Biochemist: The target is a putative acetyltransferase from Rhodobacterales: MPFRIRAGSPHEPQATALLESSQRLMQDLFTAEENYYLSVEVLCAESVVFLVAEEDERILGCVAMRRMDGYGEIKSLFTLPEARGRGIAAGLVNRLEEIARESGYPLLRLETGDLLHEAHRLYARQGFDLCEPFGDYADTSASIFMEKQLA

The starting design is a 78-residue minibinder: RTPEELAERLLSRLRELLEEHYSPEQAAAQVAEFRAILTARIEEEGQDAVERFGYYVAYAGVTGQDPYEYLKKWANSQ

Predicted starting complex, target first:
Amino acid sequence: MPFRIRAGSPHEPQATALLESSQRLMQDLFTAEENYYLSVEVLCAESVVFLVAEEDERILGCVAMRRMDGYGEIKSLFTLPEARGRGIAAGLVNRLEEIARESGYPLLRLETGDLLHEAHRLYARQGFDLCEPFGDYADTSASIFMEKQLA
Amino acid sequence: RTPEELAERLLSRLRELLEEHYSPEQAAAQVAEFRAILTARIEEEGQDAVERFGYYVAYAGVTGQDPYEYLKKWANSQ
């Protein structure tokens, strides 16, 4: 069951559907004040790397990395529910790590909702550790912050 | 926010989706079917069951597929 990771666009219809689904999930589980969703427009900025996992012209998952001052921020990681358990999210994160290293970023960081236990376990398995809030994030009980040193 | 509270929020969302395709009586019966399965899975897996169900409910709202047929994929998953 081979899938491949490629550069993609948030405007590809299947990628848009995944991003909308992610937004609905966040709205269902968290309040507006707990939600740090990025719009499709922001995800299309030149400072953003957007990746998709694709198999037989189906997009099974997506992720973004926003280039920040001194680190890359992982955003919008989402996989099709029926495609879980195939290593898709791990593959996407691994590819972002490769790109970040190639670009000279020493650090990756992320915010995720505290109710998204699968995402937390994924990042922990990928070598991310809990960290303090960064950038403009507020320290809320609904958010977990994690980081990984690449250099 | 207990798993049970989140489960009921998600079931309410699912009912709204189902009522776009089915009568209120049919949607209520469908929700009851999924509630029973979800309750059993929460007893076994806790929050992970609710999280997984939430992913299916969220995608059901954007897939264009019949939400009942889509959620049966969740119901048949292990």

How does it sit?

Structural biologist: Every structure and binding change here is computed, not measured. The binder's third helix lies across the target, from L116, H117 and E118, past P81, to S21 and R24. Its first helix reaches target D28 and L115, and its fourth meets target E82.

Biochemist: The first trial makes Q47I and G61S in the third helix. Q47 rests against target H117, and G61's backbone hydrogen-bonds to target R24. Is affinity likely to rise or fall?

Structural biologist: It is predicted to rise, so both changes stay. I47 touches target L115 as well as H117, while S61 only grazes target R24. The added hydrophobic contact may help, but neither change is tested alone.

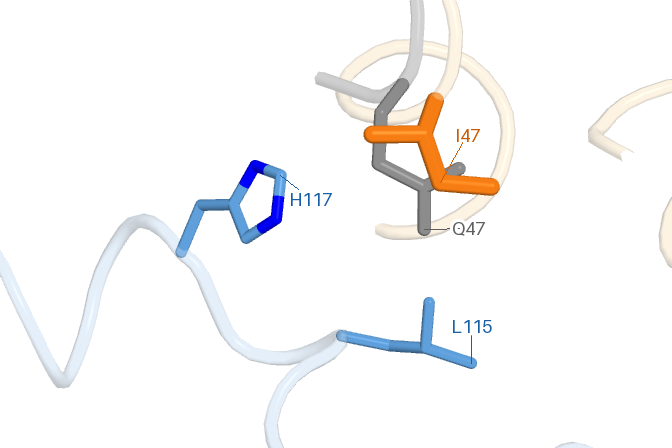
Q47I beside target L115 and H117, with the old side chain gray, the new one orange and target residues blue. Throughout, dashed lines are the polar contacts of just the one model drawn; the text goes by what most predictions agree on, which may be fewer bonds.

Biochemist: E51R changes a glutamate that contacts target L116 and hydrogen-bonds to the backbone of target H117 and E118. Would it beat the best design so far?

Structural biologist: It is predicted to fall far short, with no reliable placement on the target. Backbone NH groups suit a carboxylate, and arginine probably cannot replace those bonds.

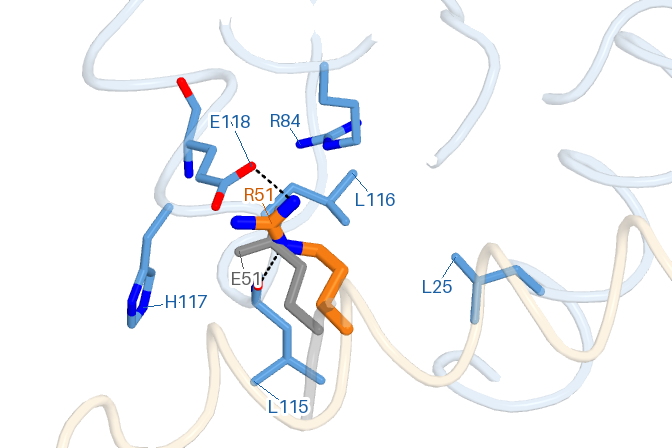
E51R with target L116, H117 and E118.

Biochemist: V62K replaces a valine nestled against target A17, E20 and S21. Is complex formation favoured or disfavoured?

Structural biologist: Strongly disfavoured in the prediction, and no trustworthy pose emerges. A long, charged side chain probably fits poorly against that target helix.

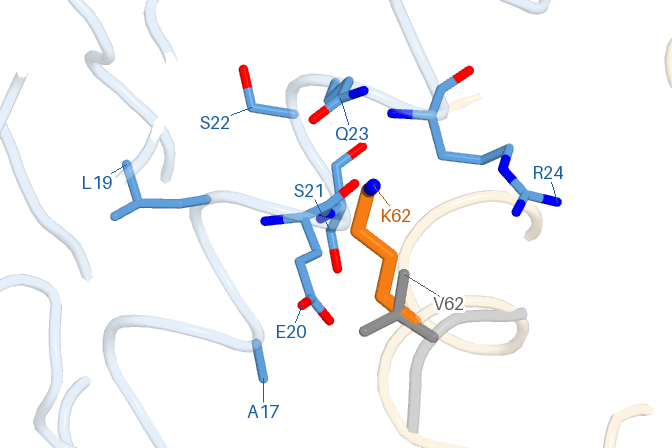
V62K laid onto the earlier design's pose, near target A17, E20 and S21.

Biochemist: Y56W enlarges a ring touching target P81. Does it outperform the best design so far?

Structural biologist: No, it is expected to underperform. W56 reaches target P81 and E82, but hydrogen bonds from binder D48 to target H117 and binder E51 to target E118 disappear. The extra bulk may shift the helix.

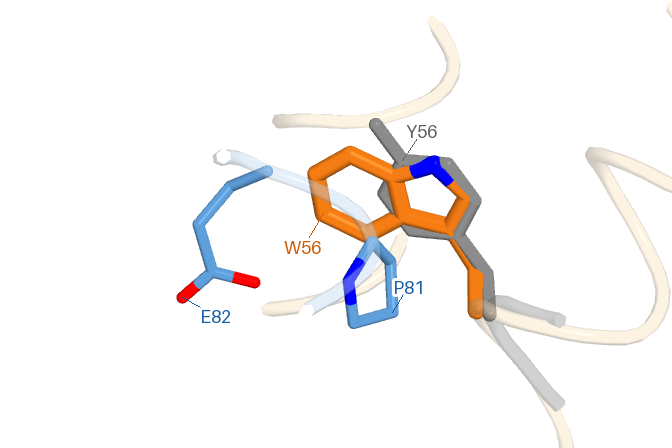
Y56W beside target P81 and E82.

Biochemist: R52N removes an arginine that pairs with target E118 but lies near target R84. Is a gain or loss of affinity expected?

Structural biologist: A predicted gain, and the change is kept. N52 hydrogen-bonds to target R84. Replacing repulsion between two positive charges with that bond apparently outweighs the lost salt bridge.

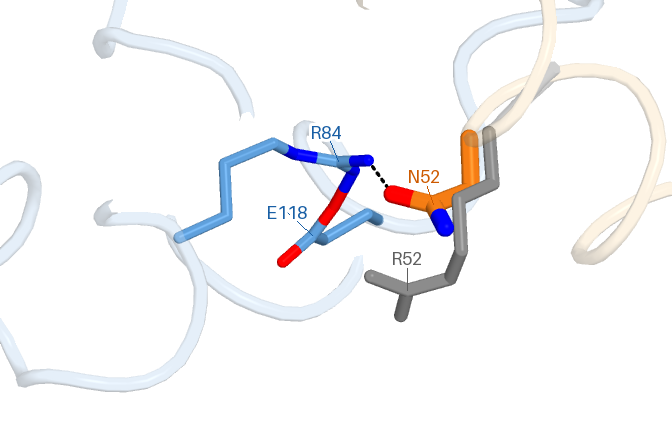
R52N with target R84 and E118.

Biochemist: Next come I47M, Y59H and K73M. I47 touches target H117, Y59 lies against target L18, L80 and P81, and K73, in the fourth helix, skims target E82. Is this variant predicted to beat the best design so far?

Structural biologist: Most likely, yes, and all three carry forward. M47 contacts target L115 and H117, H59 hydrogen-bonds to target S21 while retaining L80 and P81, and M73 leans on target E82. Any of these could contribute.

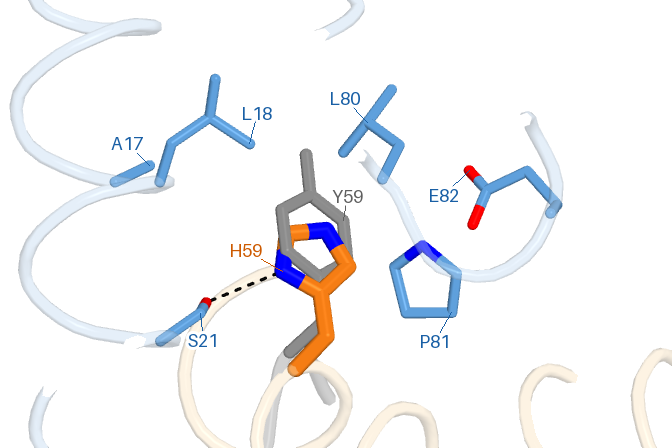
Y59H among target L18, S21, L80 and P81.

Biochemist: E20K alters the binder's own E20, a first-helix residue with no lasting target contact. Does it favour the complex?

Structural biologist: Predicted formation is about the same, so it is not kept. The lysine finds no partner either, which probably explains why.

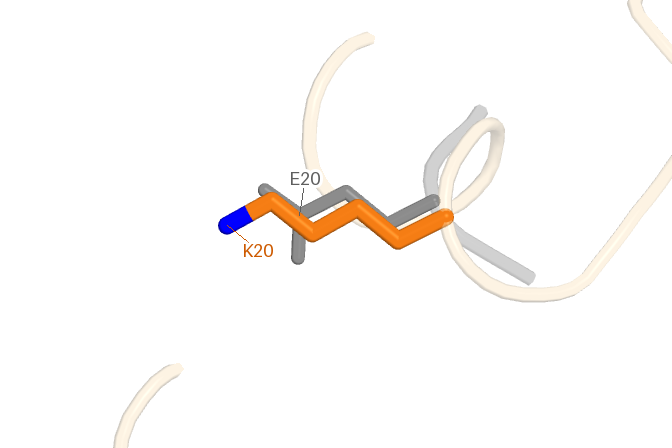
Binder E20K, with no target residue close enough to draw.

Biochemist: Take N52F, H59Y and S61D together. The old residues now hydrogen-bond to target R84, S21 and R24, respectively. Does this outperform the best design so far?

Structural biologist: No, its modelled binding is far weaker. D61 forms a salt bridge with target R24, but F52 and Y59 touch their partners without hydrogen bonds, and binder L6 leaves target L115. Those losses may outweigh the bridge.

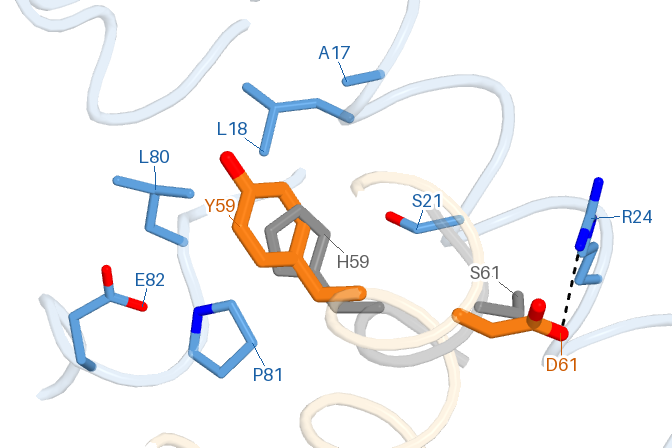
H59Y and S61D near target S21, R24 and P81.

Biochemist: What about R1K with Y70H? R1, at the binder's tip, brushes target E34 and L115, while Y70 hydrogen-bonds to target E82. Does predicted affinity rise or fall?

Structural biologist: It likely falls sharply. K1 bonds to the backbone of target L29, but H70 loses steady contact, and binder S61 loses its bond to target R24. Histidine may be too short to replace tyrosine, though either change could be responsible.

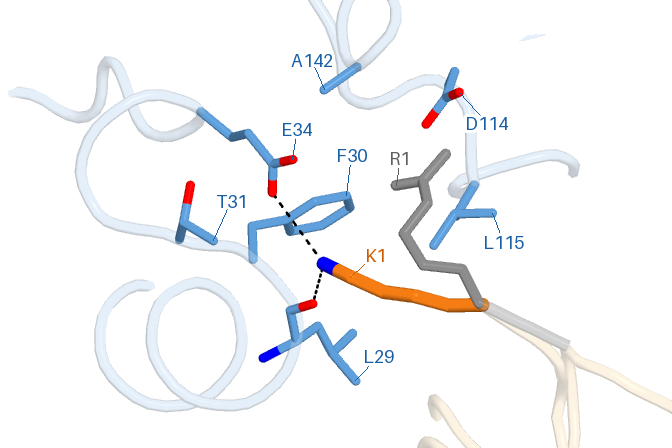
R1K near target L29, E34 and L115.

Biochemist: L6M and R9V alter the first helix, where L6 meets target L115 and R9 bonds to target D28's backbone. Would the pair beat the best design so far?

Structural biologist: It would probably trail badly. M6 touches target L29 and L115, but V9 hardly reaches target D28, and binder M47 and E51 lose contacts with target H117. Valine's inability to donate a side-chain hydrogen bond may contribute.

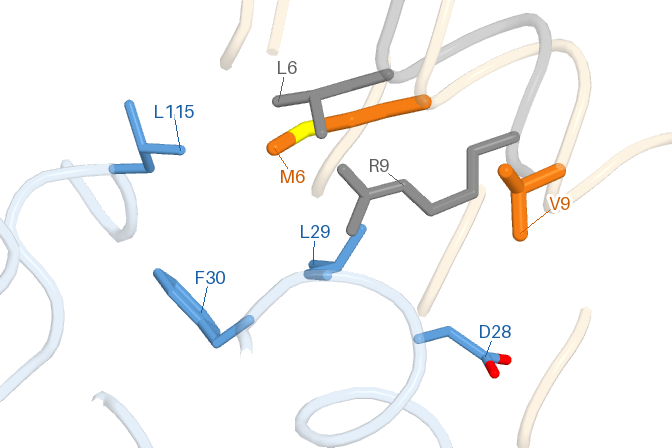
L6M and R9V with target D28, L29 and L115.

Biochemist: Now Y55G with H59N. Y55 spreads over target L25, F78, P81 and R84, and H59 contacts target S21, L80 and P81. Is the complex favoured or disfavoured?

Structural biologist: Neither, by prediction, and the pair is not adopted. N59 keeps the hydrogen bond to target S21, but G55 makes little contact and binder E51 loses its backbone bonds. Despite small gains elsewhere, the contacts do not explain the tie.

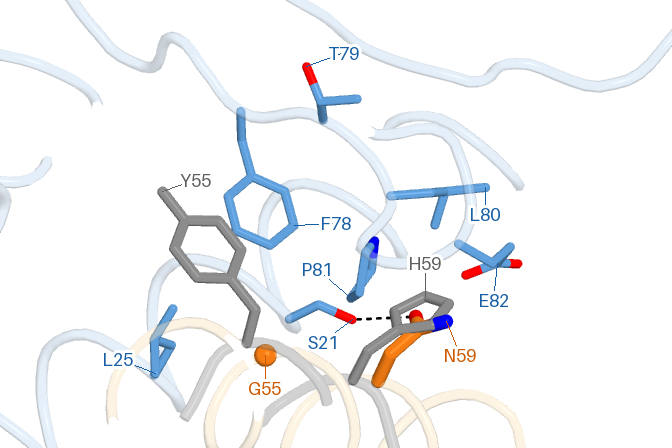
Y55G and H59N near target S21, L25, F78 and P81.

Biochemist: Consider L10K, D48K and N52D. L10 touches target D28 and L29, D48 bonds to target H117 and R121, and N52 to target R84. Does this variant come out ahead?

Structural biologist: It is predicted to lag far behind, without a dependable pose. Lysine at 48 could repel target R121, and lysine at 10 could bury a charge, but their effects are not separated.

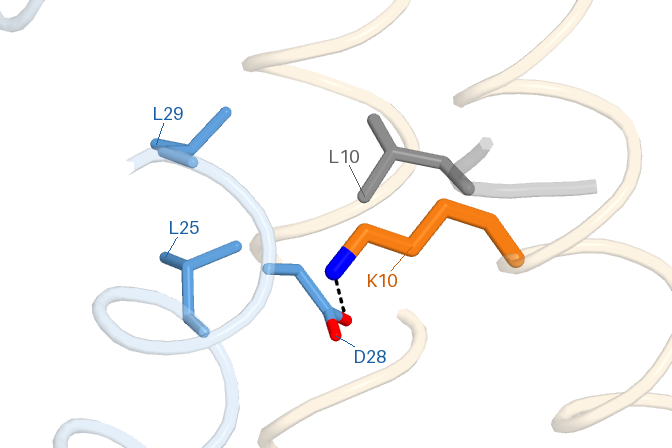
L10K beside target L25, D28 and L29.

Biochemist: N52D returns with A60V. N52 hydrogen-bonds to target R84, while A60 has no regular partner. Is modelled affinity gained or lost?

Structural biologist: It probably holds, and neither change is kept. D52 forms a salt bridge with target R84 and V60 stays unengaged, while binder L6 and S61 each lose an interaction. Aspartate seems tolerable, which points toward the lysines in the previous trial.

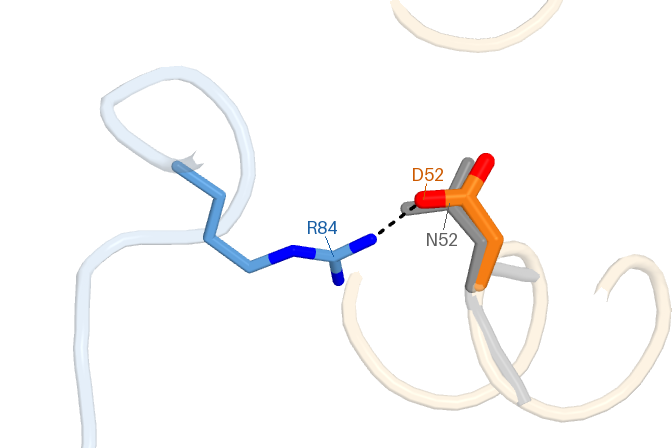
N52D beside target R84.

Biochemist: L10I now accompanies E51R. L10 sits against target D28 and L29, and E51 holds the backbone of target H117 and E118. Would that beat the best design so far?

Structural biologist: It would probably fall far short. I10 scarcely meets target D28. R51 pairs with target E118, but loses the backbone bonds and approaches the positive target R84. That may also explain why E51R fares poorly alone.

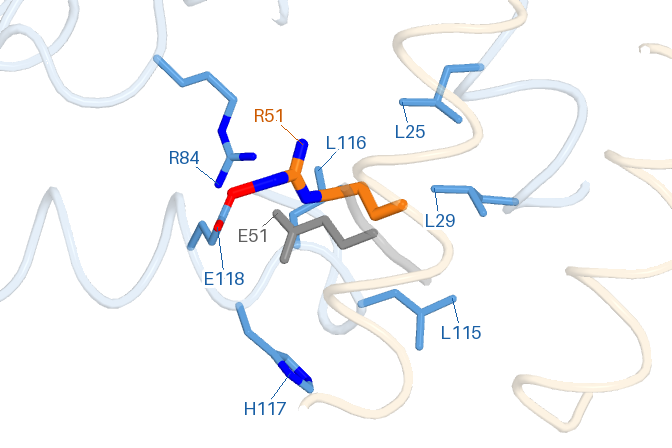
E51R among target R84, L116, H117 and E118.

Biochemist: How about L6V, S61E and Y70L? L6 contacts target L115, while S61 and Y70 hydrogen-bond to target R24 and E82. Is the complex favoured?

Structural biologist: It is computed to be heavily disfavoured. E61 forms a salt bridge with target R24, but V6 and L70 lose their old partners, and binder E51 and N52 lose hydrogen bonds. Shorter side chains on both flanks may loosen the fit.

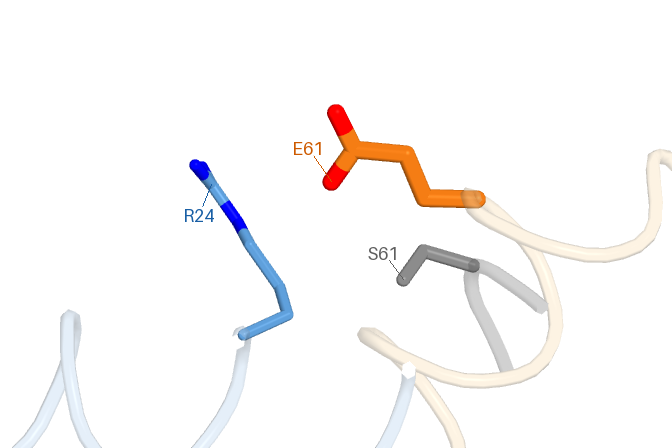
S61E beside target R24.

Biochemist: D48A comes with Y55I. D48 engages target H117 and R121, and Y55 covers target L25, F78, P81 and R84. Does this outperform the best design so far?

Structural biologist: No, it is expected to do far worse. I55 keeps those neighbours, but A48 has no steady contact, and binder N52 loses its bond to target R84. Losing the aspartate's salt bridge is one plausible cause.

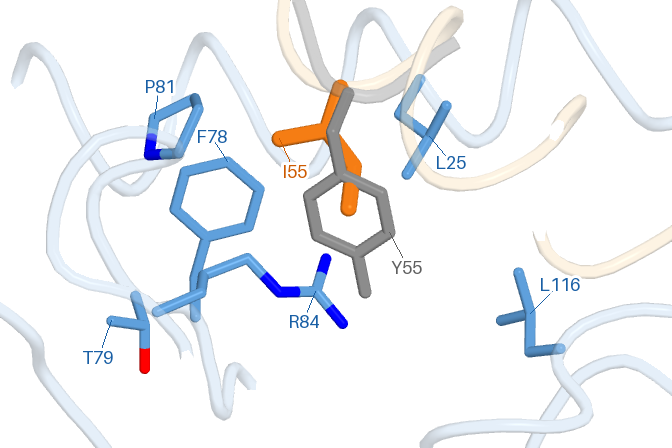
Y55I among target L25, F78, P81 and R84.

Biochemist: Take R13Q with A58W. R13, in the first helix, forms a salt bridge with target D28, and A58, in the third, sits against target R24 and L25. Is affinity expected to rise or fall?

Structural biologist: A steep fall is predicted, and the binder finds no reliable position. Tryptophan may be too large for alanine's space, and glutamine lacks the charge for a salt bridge. Either could be responsible.

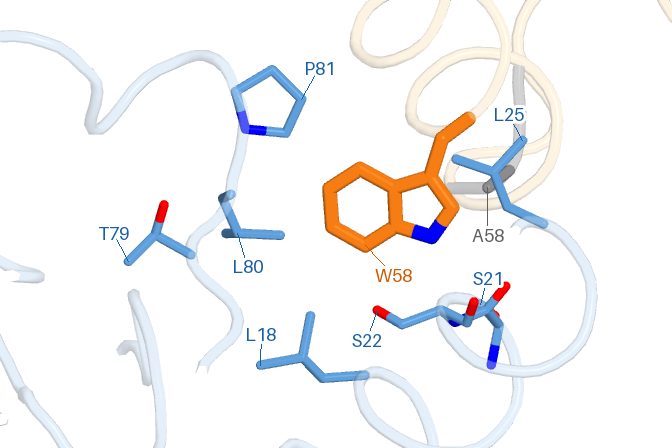
A58W near target S21, L25, L80 and P81.

Biochemist: And Y55I with M73H? Y55 covers target L25, F78, P81 and R84, and M73 rests on target E82. Would this beat the best design so far?

Structural biologist: It is expected to fall far short. I55 misses target F78, H73 disengages, and binder Y70's packing against target E82 goes. Both Y55I variants lose the bond from binder N52 to target R84, so branched isoleucine may disturb the helix's seating, although it is never tested alone.

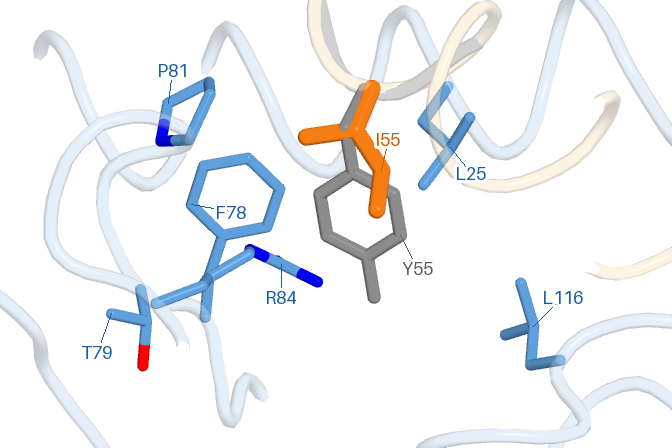
Y55I near target L25, F78, P81 and R84.

Biochemist: Which design is best overall?

Structural biologist: The one from the sixth trial, carrying Q47M, R52N, Y59H, G61S and K73M relative to the start. Its predicted binding is far better than the starting design's, and its interface is modelled with confidence.

Its sequence is: RTPEELAERLLSRLRELLEEHYSPEQAAAQVAEFRAILTARIEEEGMDAVENFGYYVAHASVTGQDPYEYLKMWANSQ

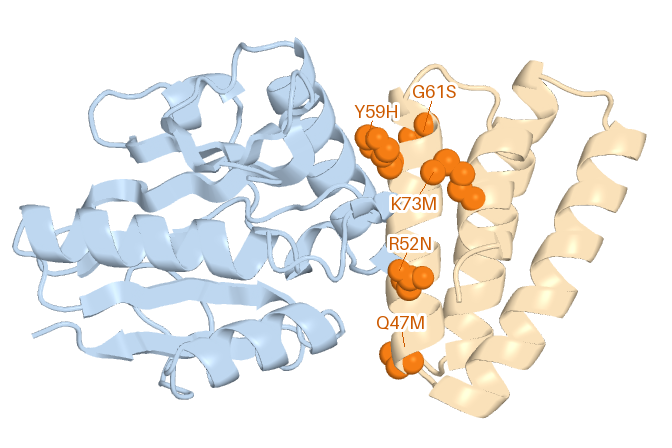
The final complex, with the target pale blue, the binder pale orange and side chains that differ from the start as orange spheres.

Biochemist: So what does this target want from a binder?

Structural biologist: The predictions favour a third helix that carries the interface with well-placed polar groups. Binder D48 meets target H117 and R121, E51 holds the target backbone at H117 and E118, and asparagine or perhaps aspartate at 52 faces target R84. Further along, H59 bonds to target S21 and S61 to target R24. Hydrophobic M47 covers target L115, while small A58 and V62 fit against the target's helix. Y55 spans target L25, F78 and P81, though glycine there ties when paired with H59N.

On the flanks, they favour keeping binder L6 and L10 against target L115 and L29, R9 and R13 at target D28, and Y70 and M73 at target E82. They disfavour positive charge at binder positions 51, 52 and 62, and tryptophan at 56. With less certainty, because the changes come in combinations, they also argue against lysine at 10 or 48, isoleucine at 55, bulk at 58 and shorter side chains on the flanks.